# Antibody mutations at the surface of a molybdopterin converting factor subunit

The surface covered by this antibody Fv combined a largely hydrophobic patch of strands, short helical segments, a proline-rich loop and a few polar side chains. It belonged to the small subunit of molybdopterin converting factor from Thermodesulfobacteriota. The structures and binding effects described here came from computational prediction, so they are plausible estimates and were not measured.

Target sequence: MTPPNHKTDAGTEDNEKFIKITFNAFSFLQKKLNKNGFDYYNVTQKIPRGSTINDLLARLKLQQKDVEGVFLNGLIKPFDTVIQDGDRLGLLPPGTPGPYRVMLGIVKGDKTK

Starting design: VH: QVQLVQSGAEVKKPGSSVKVSCKASGGTFFESIISWVRQAPGQGLEWMGWILSVLGKRNYAQKFQGRVIITADESSNTAYMELNSLKSEDTAVYYCAKAEFIGYEDSDDNHYGAFDIWGQGTMVTVSS VL: DIVLTQTPLSLPVSLGDQASISCRSSQSLVDSDGDNWLHWYLQKPGQSPKLLIYKASNRFSGVPDRFSGSGSGTDFTLKISRVEAEDLGVYFCSQTFDLSSITFGAGTKLELK

In silico complex, binder last:
Amino acid sequence: MTPPNHKTDAGTEDNEKFIKITFNAFSFLQKKLNKNGFDYYNVTQKIPRGSTINDLLARLKLQQKDVEGVFLNGLIKPFDTVIQDGDRLGLLPPGTPGPYRVMLGIVKGDKTK
Amino acid sequence: QVQLVQSGAEVKKPGSSVKVSCKASGGTFFESIISWVRQAPGQGLEWMGWILSVLGKRNYAQKFQGRVIITADESSNTAYMELNSLKSEDTAVYYCAKAEFIGYEDSDDNHYGAFDIWGQGTMVTVSS
Amino acid sequence: DIVLTQTPLSLPVSLGDQASISCRSSQSLVDSDGDNWLHWYLQKPGQSPKLLIYKASNRFSGVPDRFSGSGSGTDFTLKISRVEAEDLGVYFCSQTFDLSSITFGAGTKLELK
Repeated sequence: MTPPNHKTDAGTEDNEKFIKITFNAFSFLQKKLNKNGFDYYNVTQKIPRGSTINDLLARLKLQQKDVEGVFLNGLIKPFDTVIQDGDRLGLLPPGTPGPYRVMLGIVKGDKTK
Repeated sequence: QVQLVQSGAEVKKPGSSVKVSCKASGGTFFESIISWVRQAPGQGLEWMGWILSVLGKRNYAQKFQGRVIITADESSNTAYMELNSLKSEDTAVYYCAKAEFIGYEDSDDNHYGAFDIWGQGTMVTVSS
Repeated sequence: DIVLTQTPLSLPVSLGDQASISCRSSQSLVDSDGDNWLHWYLQKPGQSPKLLIYKASNRFSGVPDRFSGSGSGTDFTLKISRVEAEDLGVYFCSQTFDLSSITFGAGTKLELK
């Protein structure tokens, strides 16, 4: 029996151990994710608190070569960035068109907005 | 497949603001670039800005910086353009237009970057 | 800003004529991958613009093969091999090489003599 004070039951413990994130994937990543058993459009997932972008890619069974860039709340971030509760991620494969690569900051130089 | 349906015509006084909506039907635009382009009577096309909602990115033409706000609402599949401090020179038809962000492997037509779908336009008249 | 200069501004034709429209850019529109980020649109009277040609030379889906685009760098041409009544309207070139300042040519009105 859970004691009277217990917002620490399954829902509260869930928040302490996990975070909720939303991701989208583009282009050939869509088919690859489907083959790996995942959706790719506006996907909500629970992942362990403290997970990095690399940890998420591993859960999705994606290789580093499959993903050229990852946006976290609209900004390109290093793959060792720790994801936070409520974060939104965009997974970008190689092949982003030239003008978009410059504008998004995918090429060298810090031109992200 | 996707169609863009804009809100109806508006008549505004100088100094006021207008907010035009652009709703996608037959699909979504969340992963696409939505641009706003206006056309004054008898004139050419003038780009105002774009939004890429899925990545949270926006960009505004220098001319409209500080006067234009482009937003999107994922739940209603609708983009918005708000233009503040209206002047008579802002009288125009305002279009939303969609471009694909990046190409898809299984598409025969990799037209990313170009505006492949346009809304029907919204006439905004600014007069005192 | 990248200035696009269209010539002629008015092009009177008879049905069945060949038509040729020029768009000249104040700077090169070719990216490091060799793509030219110039597009052509047709706006028929009372209608929204419609995409005809993307990236200088590629016909958009459903566009008749009497339309062709050519050119590279700064000089671009749209040709119509045999003008039909449905081709009448205003033709615009547009560049997306600079995503911070997308621009259009002034337009070329294709009209009956």

Numbering runs sequentially along each chain instead of following an antibody scheme, and binder residues are marked VH or VL. In the starting model, CDR-H2 lay against target Asn24, Phe26 and Phe71, CDR-H3 reached from target Phe26 to Tyr100, and VL sat around target Pro99.

## The VH loops and target Ser27, Phe71 and Tyr41

The first candidate, VH Tyr104Asn, was predicted to be harmless, and the starting design remained the baseline. The CDR-H3 tyrosine had rested on target Ser27, whereas asparagine found no lasting partner. VH Ile102 lost target Pro93, and the VH Gly113 backbone gained a hydrogen bond to target Tyr100. The ring appeared dispensable.

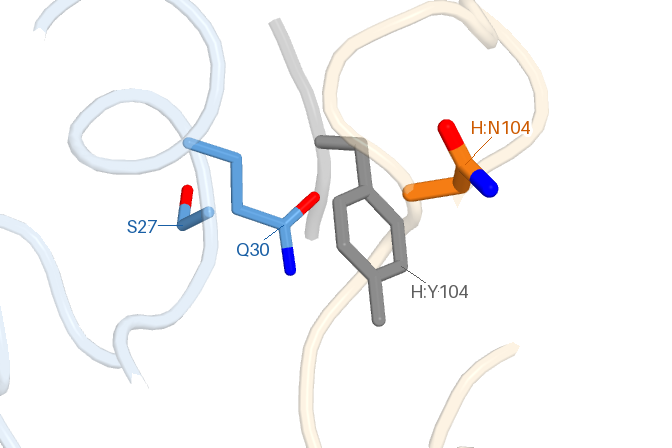
VH Tyr104Asn near target Ser27 and Gln30, with the old side chain in gray, the new one in orange and target residues in blue. Throughout, dashed lines are the polar contacts of just the one model drawn; the text follows the consensus of the predictions, so the two can differ.

VH Leu55Arg/Lys57Glu was predicted to destabilize the complex severely and was dropped. In CDR-H2, the leucine had contacted target Phe26 and Phe71, and the lysine target Phe71 and Leu104. The mutant could not be placed reliably on the target. A charged arginine probably suited this greasy patch poorly, although the charge reversal at VH 57 may also have contributed.

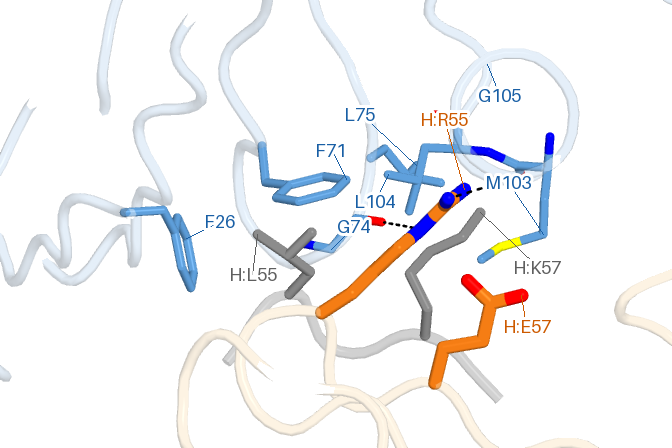
VH Leu55Arg/Lys57Glu with target Phe26, Phe71, Met103 and Leu104.

VH Thr28Phe scored level with the baseline and was not kept. The CDR-H1 threonine had no stable contact, while the new ring settled against target Tyr41. VH Lys57 gained a hydrogen bond to the target Gly74 backbone, and VH Ile102 lost target Pro93. The extra aromatic packing brought no net benefit.

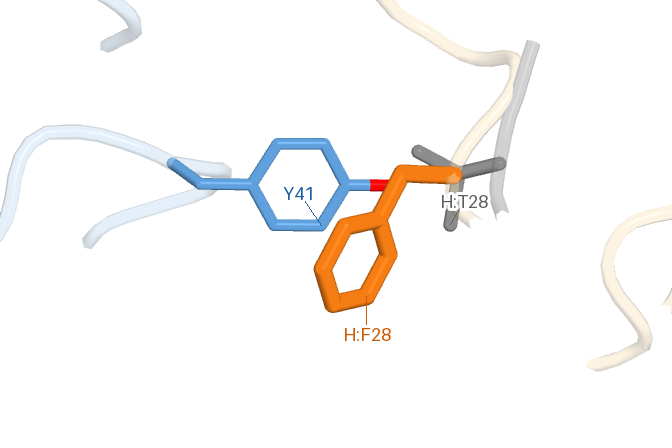
VH Thr28Phe beside target Tyr41.

VH Phe30Leu/Ile33Thr with VL Phe97Val was computed to be favorable and became the baseline. VH Leu30 lay against target Tyr41 as the phenylalanine had, VH Thr33 only grazed target Tyr100 where isoleucine had packed, and VL 97 stayed at the fringe of target Pro99. All three side chains shrank, but the contacts did not explain the gain or single out its source.

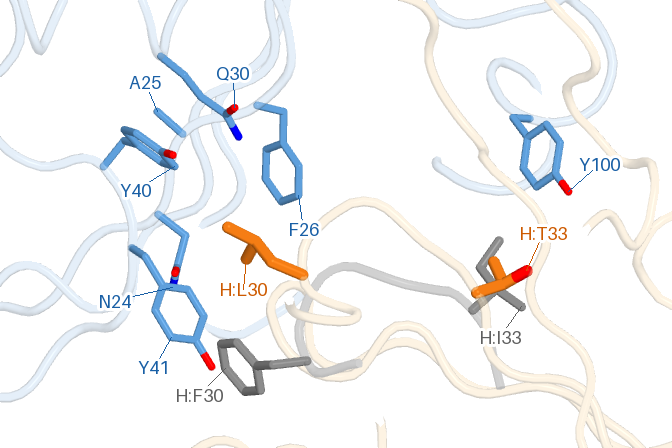
VH Phe30Leu/Ile33Thr with nearby target residues, including Phe26, Tyr41 and Tyr100.

## Around target Phe26, Leu92 and Leu104

VH Glu31Ala/Phe101Ile was expected to reduce affinity and was discarded. VH Ala31 still touched target Phe26 but lacked the glutamate's hydrogen bond to target Gln30. In CDR-H3, VH Phe101 had spanned target Phe26, Leu92, Tyr100 and Leu104, of which isoleucine retained only Tyr100. VH Leu55 also lost target Leu92 and Leu104. The shorter, branched side chain probably could not fill the ring's space, though the lost hydrogen bond may have mattered too.

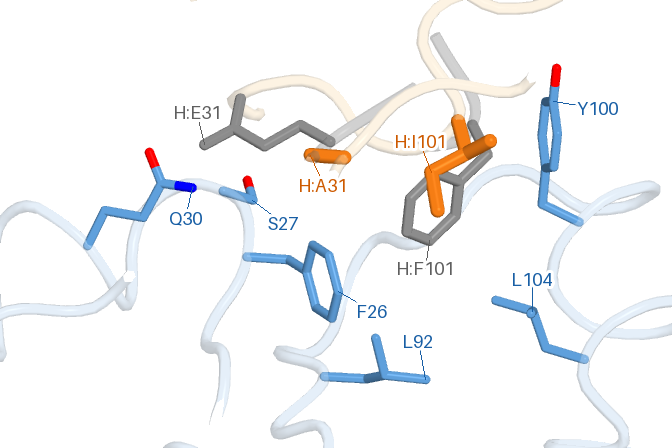
VH Glu31Ala/Phe101Ile with target Phe26, Gln30, Leu92, Tyr100 and Leu104.

VH Tyr104Glu/Gly113Glu was computed to be neutral, leaving the baseline in place. VH Glu104 only brushed target Ser27 and Lys31. VH Glu113 reached target Pro99 and Tyr100, where glycine had made little contact, and VH Thr33 gained a hydrogen bond to that tyrosine. CDR-H3 seemed able to accept this pair of charges.

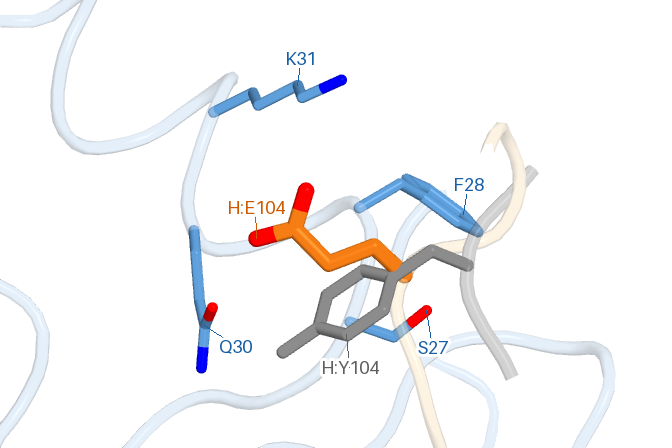
VH Tyr104Glu near target Ser27, Phe28, Gln30 and Lys31.

VH Leu55Phe/Tyr104Ile was predicted to be harmless but was not adopted. VH Phe55 kept the leucine's contacts with target Phe26, Phe71, Leu92 and Leu104 and added target Gly90, while VH Ile104 hardly reached target Ser27. However, VH Lys57 lost target Phe71 and VH Phe101 lost target Leu104. The larger hydrophobe apparently fitted, perhaps at its neighbors' expense.

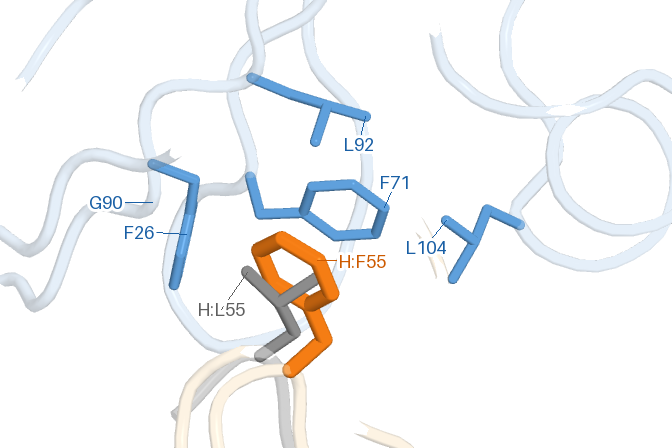
VH Leu55Phe among target Phe26, Phe71, Gly90, Leu92 and Leu104.

VH Leu55Asn with VL Leu99Phe scored below the baseline and was set aside. Asparagine gave up the leucine's hydrophobic partners, instead touching target Gly74 and hydrogen bonding to the target Met103 backbone. The surrounding contacts shifted, with VH Lys57 leaving target Phe71 and Leu104. In CDR-L3, VL Phe99 held target Pro99 and Met103 but lost Tyr100. As with arginine, a polar residue at VH 55 was a likely culprit, but neither was tested alone.

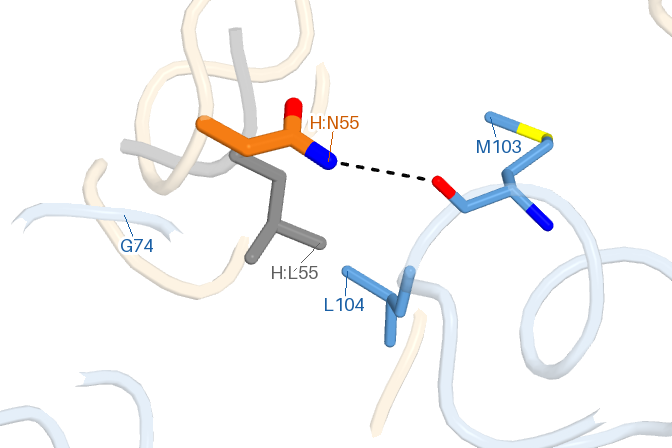
VH Leu55Asn with target Gly74, Met103 and Leu104, the old binder superimposed on the new pose.

## The sites at target Asn24 and Pro99

VH Thr33Ile/Val54Thr was expected to enhance affinity and was carried forward as the baseline. Restoring VH Ile33 recovered packing against target Tyr100. In CDR-H2, VH Thr54 kept the valine's contact with target Asn24 but not with Phe26, and VH Ile102 picked up target Gly95. Either the recovered packing or a more polar neighbor for the target's amide could have helped.

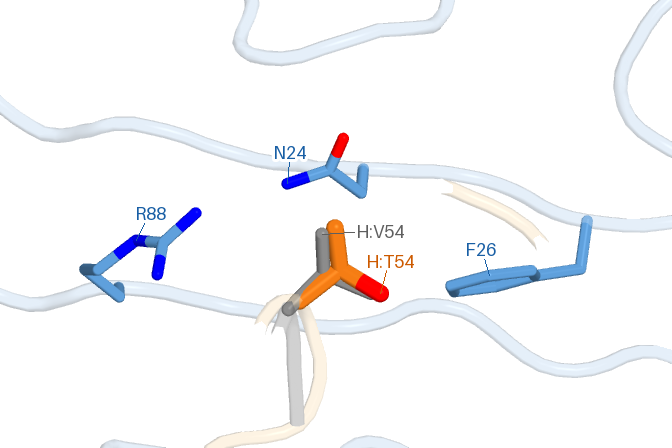
VH Val54Thr near target Asn24, Phe26 and Arg88.

VL Val97Tyr scored about the same as the baseline, so valine stayed. Both side chains merely skimmed target Pro99, and VL Asp31 lost its contact with that proline. This CDR-L3 position seemed to offer a large ring little to grip.

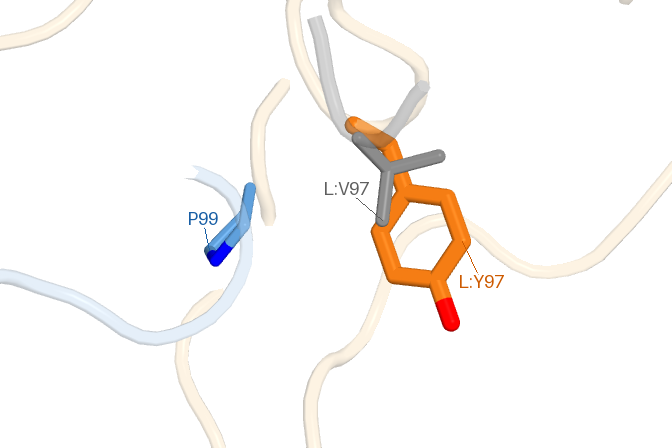
VL Val97Tyr beside target Pro99.

VH Thr54His was computed to be neutral and was not retained. Histidine added a hydrogen bond to target Asn24 and extended to target Phe26 and Tyr41. That tyrosine exchanged its packing with VH Leu30 and hydrogen bond with VH Glu31 for bonds to the CDR-H1 backbone, while VH Leu55 lost target Leu92. The gains and the rearrangement around the ring may have cancelled out.

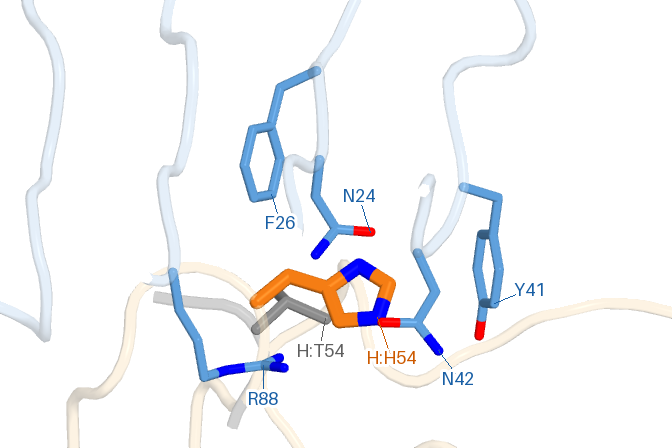
VH Thr54His with target Asn24, Phe26, Tyr41, Asn42 and Arg88.

For VH Tyr104Asn with VL Trp37Tyr, affinity was expected to stay about the same, and the baseline held. VH Asn104 again did little at target Ser27. The framework tryptophan had covered target Pro97 and Pro99, and the smaller tyrosine kept only Pro99. VL Asp31 and Asp33 gained contacts with target Gly98, which perhaps compensated.

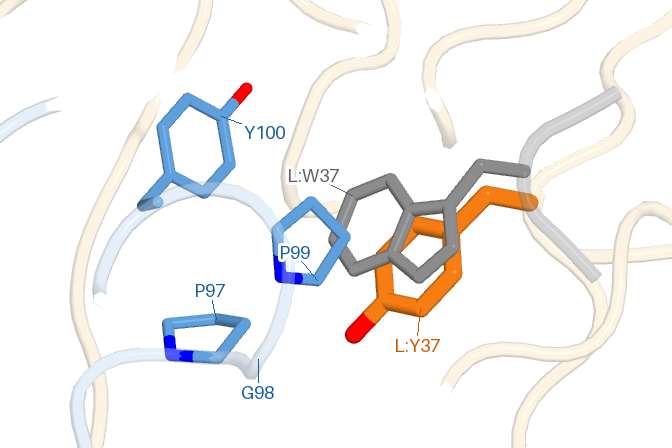
VL Trp37Tyr against target Pro97, Gly98, Pro99 and Tyr100.

VH Glu31Tyr with VL Ser100Val was predicted to be harmless and went no further. VH Tyr31 still lay on target Phe26 and Tyr41, added target Asn24 and Tyr40, and hydrogen bonded to Asn24 instead of Tyr41. VH Thr54 lost target Asn24, suggesting that the ring partly took over an existing contact. VL Val100 lost the serine's faint touch on target Met103.

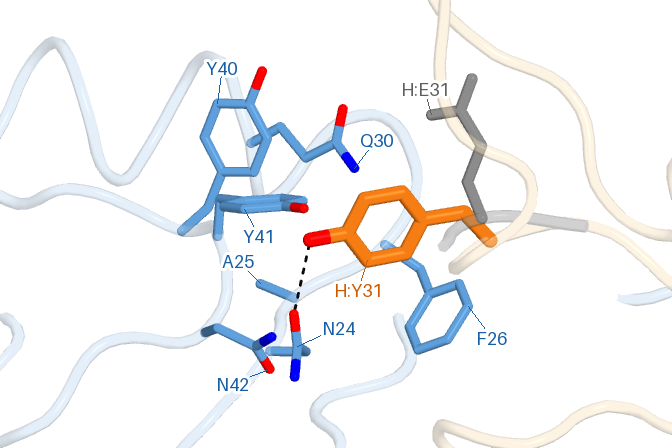
VH Glu31Tyr with surrounding target residues, including Asn24, Phe26, Tyr40 and Tyr41.

## CDR-H3 and CDR-H2, from target Tyr100 to Asn24

VH Gly113Phe scored far below the baseline and was rejected. Where glycine had scarcely met target Tyr100, the ring pressed on target Pro97, Pro99 and Tyr100. VH Ile102 traded target Gly95 for Phe26, and VH Thr28 lost target Tyr41. These contacts did not readily explain so large a penalty. Because glutamate had been tolerated here in an earlier background, the rigid bulk of the ring was a likelier cause than a strict need for glycine.

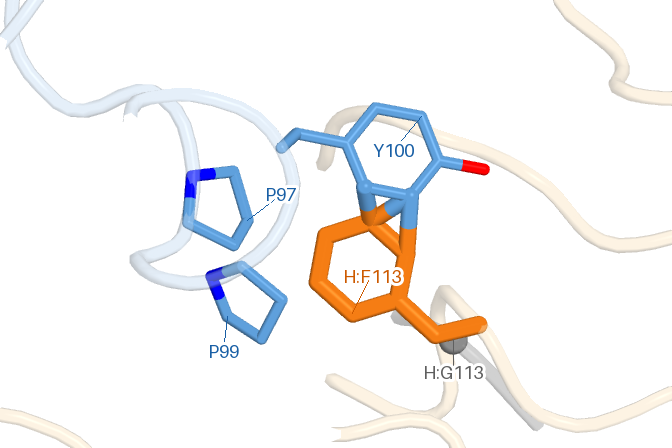
VH Gly113Phe with target Pro97, Pro99 and Tyr100.

VH Thr54Asn was predicted to stabilize the complex and became the baseline. Threonine had only leaned on target Asn24, whereas asparagine also hydrogen bonded to it and reached target Phe26. Along the same loop, VH Lys57 bonded to the target Leu104 backbone and VH Asn59 met target Met103, although CDR-H1 gave up some contacts with target Tyr41 and Tyr100. Histidine had also bonded to target Asn24 without a gain, so the compact amide probably helped by making the bond while letting CDR-H2 seat well.

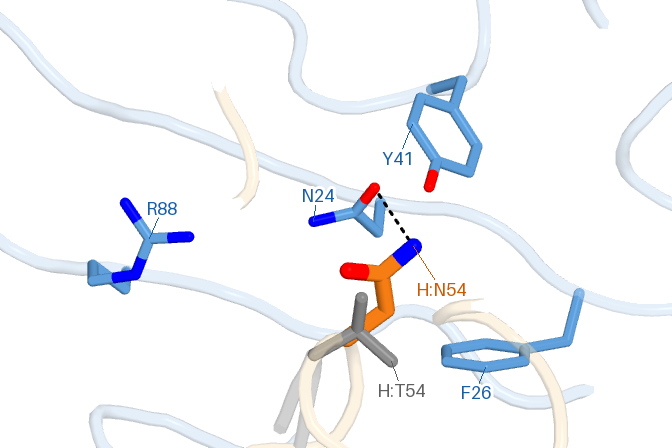
VH Thr54Asn with target Asn24, Phe26, Tyr41 and Arg88.

VH Phe101Val/Gly103Ser/Tyr104Leu was computed to be strongly unfavorable and was not kept. Valine held target Tyr100 but lost Phe26, Leu92 and Leu104. VH Ser103 preserved the backbone hydrogen bond to target Ser27 and added a bond to the target Pro94 backbone, while VH Leu104 made only glancing contacts. The bond between VH Asn54 and target Asn24 also disappeared. The resemblance to VH Phe101Ile pointed to the missing ring, without clearing the other mutations.

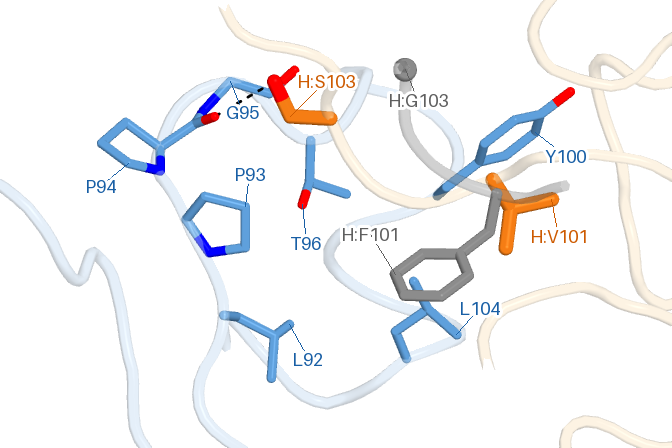
VH Phe101Val/Gly103Ser with target Leu92 through Thr96, Tyr100 and Leu104.

## The interface as a whole

The best design was the one produced by VH Thr54Asn, and it scored far above the start. Its net mutations were VH Phe30Leu/Val54Asn and VL Phe97Val, since VH 33 had returned to isoleucine. Its interface was predicted with confidence and included a salt bridge from framework VH Glu74 to target Arg88.

Final design: VH: QVQLVQSGAEVKKPGSSVKVSCKASGGTFLESIISWVRQAPGQGLEWMGWILSNLGKRNYAQKFQGRVIITADESSNTAYMELNSLKSEDTAVYYCAKAEFIGYEDSDDNHYGAFDIWGQGTMVTVSS VL: DIVLTQTPLSLPVSLGDQASISCRSSQSLVDSDGDNWLHWYLQKPGQSPKLLIYKASNRFSGVPDRFSGSGSGTDFTLKISRVEAEDLGVYFCSQTVDLSSITFGAGTKLELK

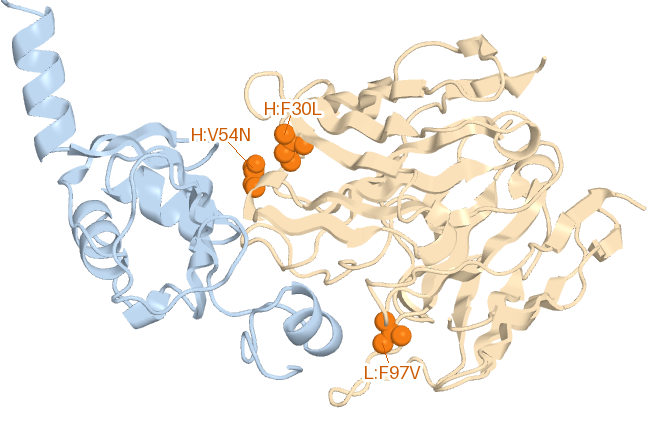
The final complex, with the target in pale blue, the binder in pale orange and side chains that differ from the start as orange spheres.

The predictions favored hydrophobic cover over target Phe26, Phe71, Leu92 and Leu104, supplied by an aromatic ring at VH 101 and leucine or phenylalanine at VH 55, with VH Lys57 alongside. Next to that patch they favored a compact hydrogen bonding partner for target Asn24. Asparagine at VH 54 filled that role and gave the only gain traced to a single mutation.

The best model also kept the VH Gly103 backbone bonded to target Ser27, with VH Trp50, VL Trp37 and VL Leu99 covering the stretch from target Pro97 to Met103. VH 28, 31 and 104 and VL 97 appeared more permissive.

The predictions argued against small branched residues at VH 101 and polar or charged ones at VH 55, though both lessons came from combined mutations. They also argued against phenylalanine at VH 113. Larger side chains repeatedly added contacts without improving predicted binding, which suggested that matching the local size and polarity mattered more than touching more of the target.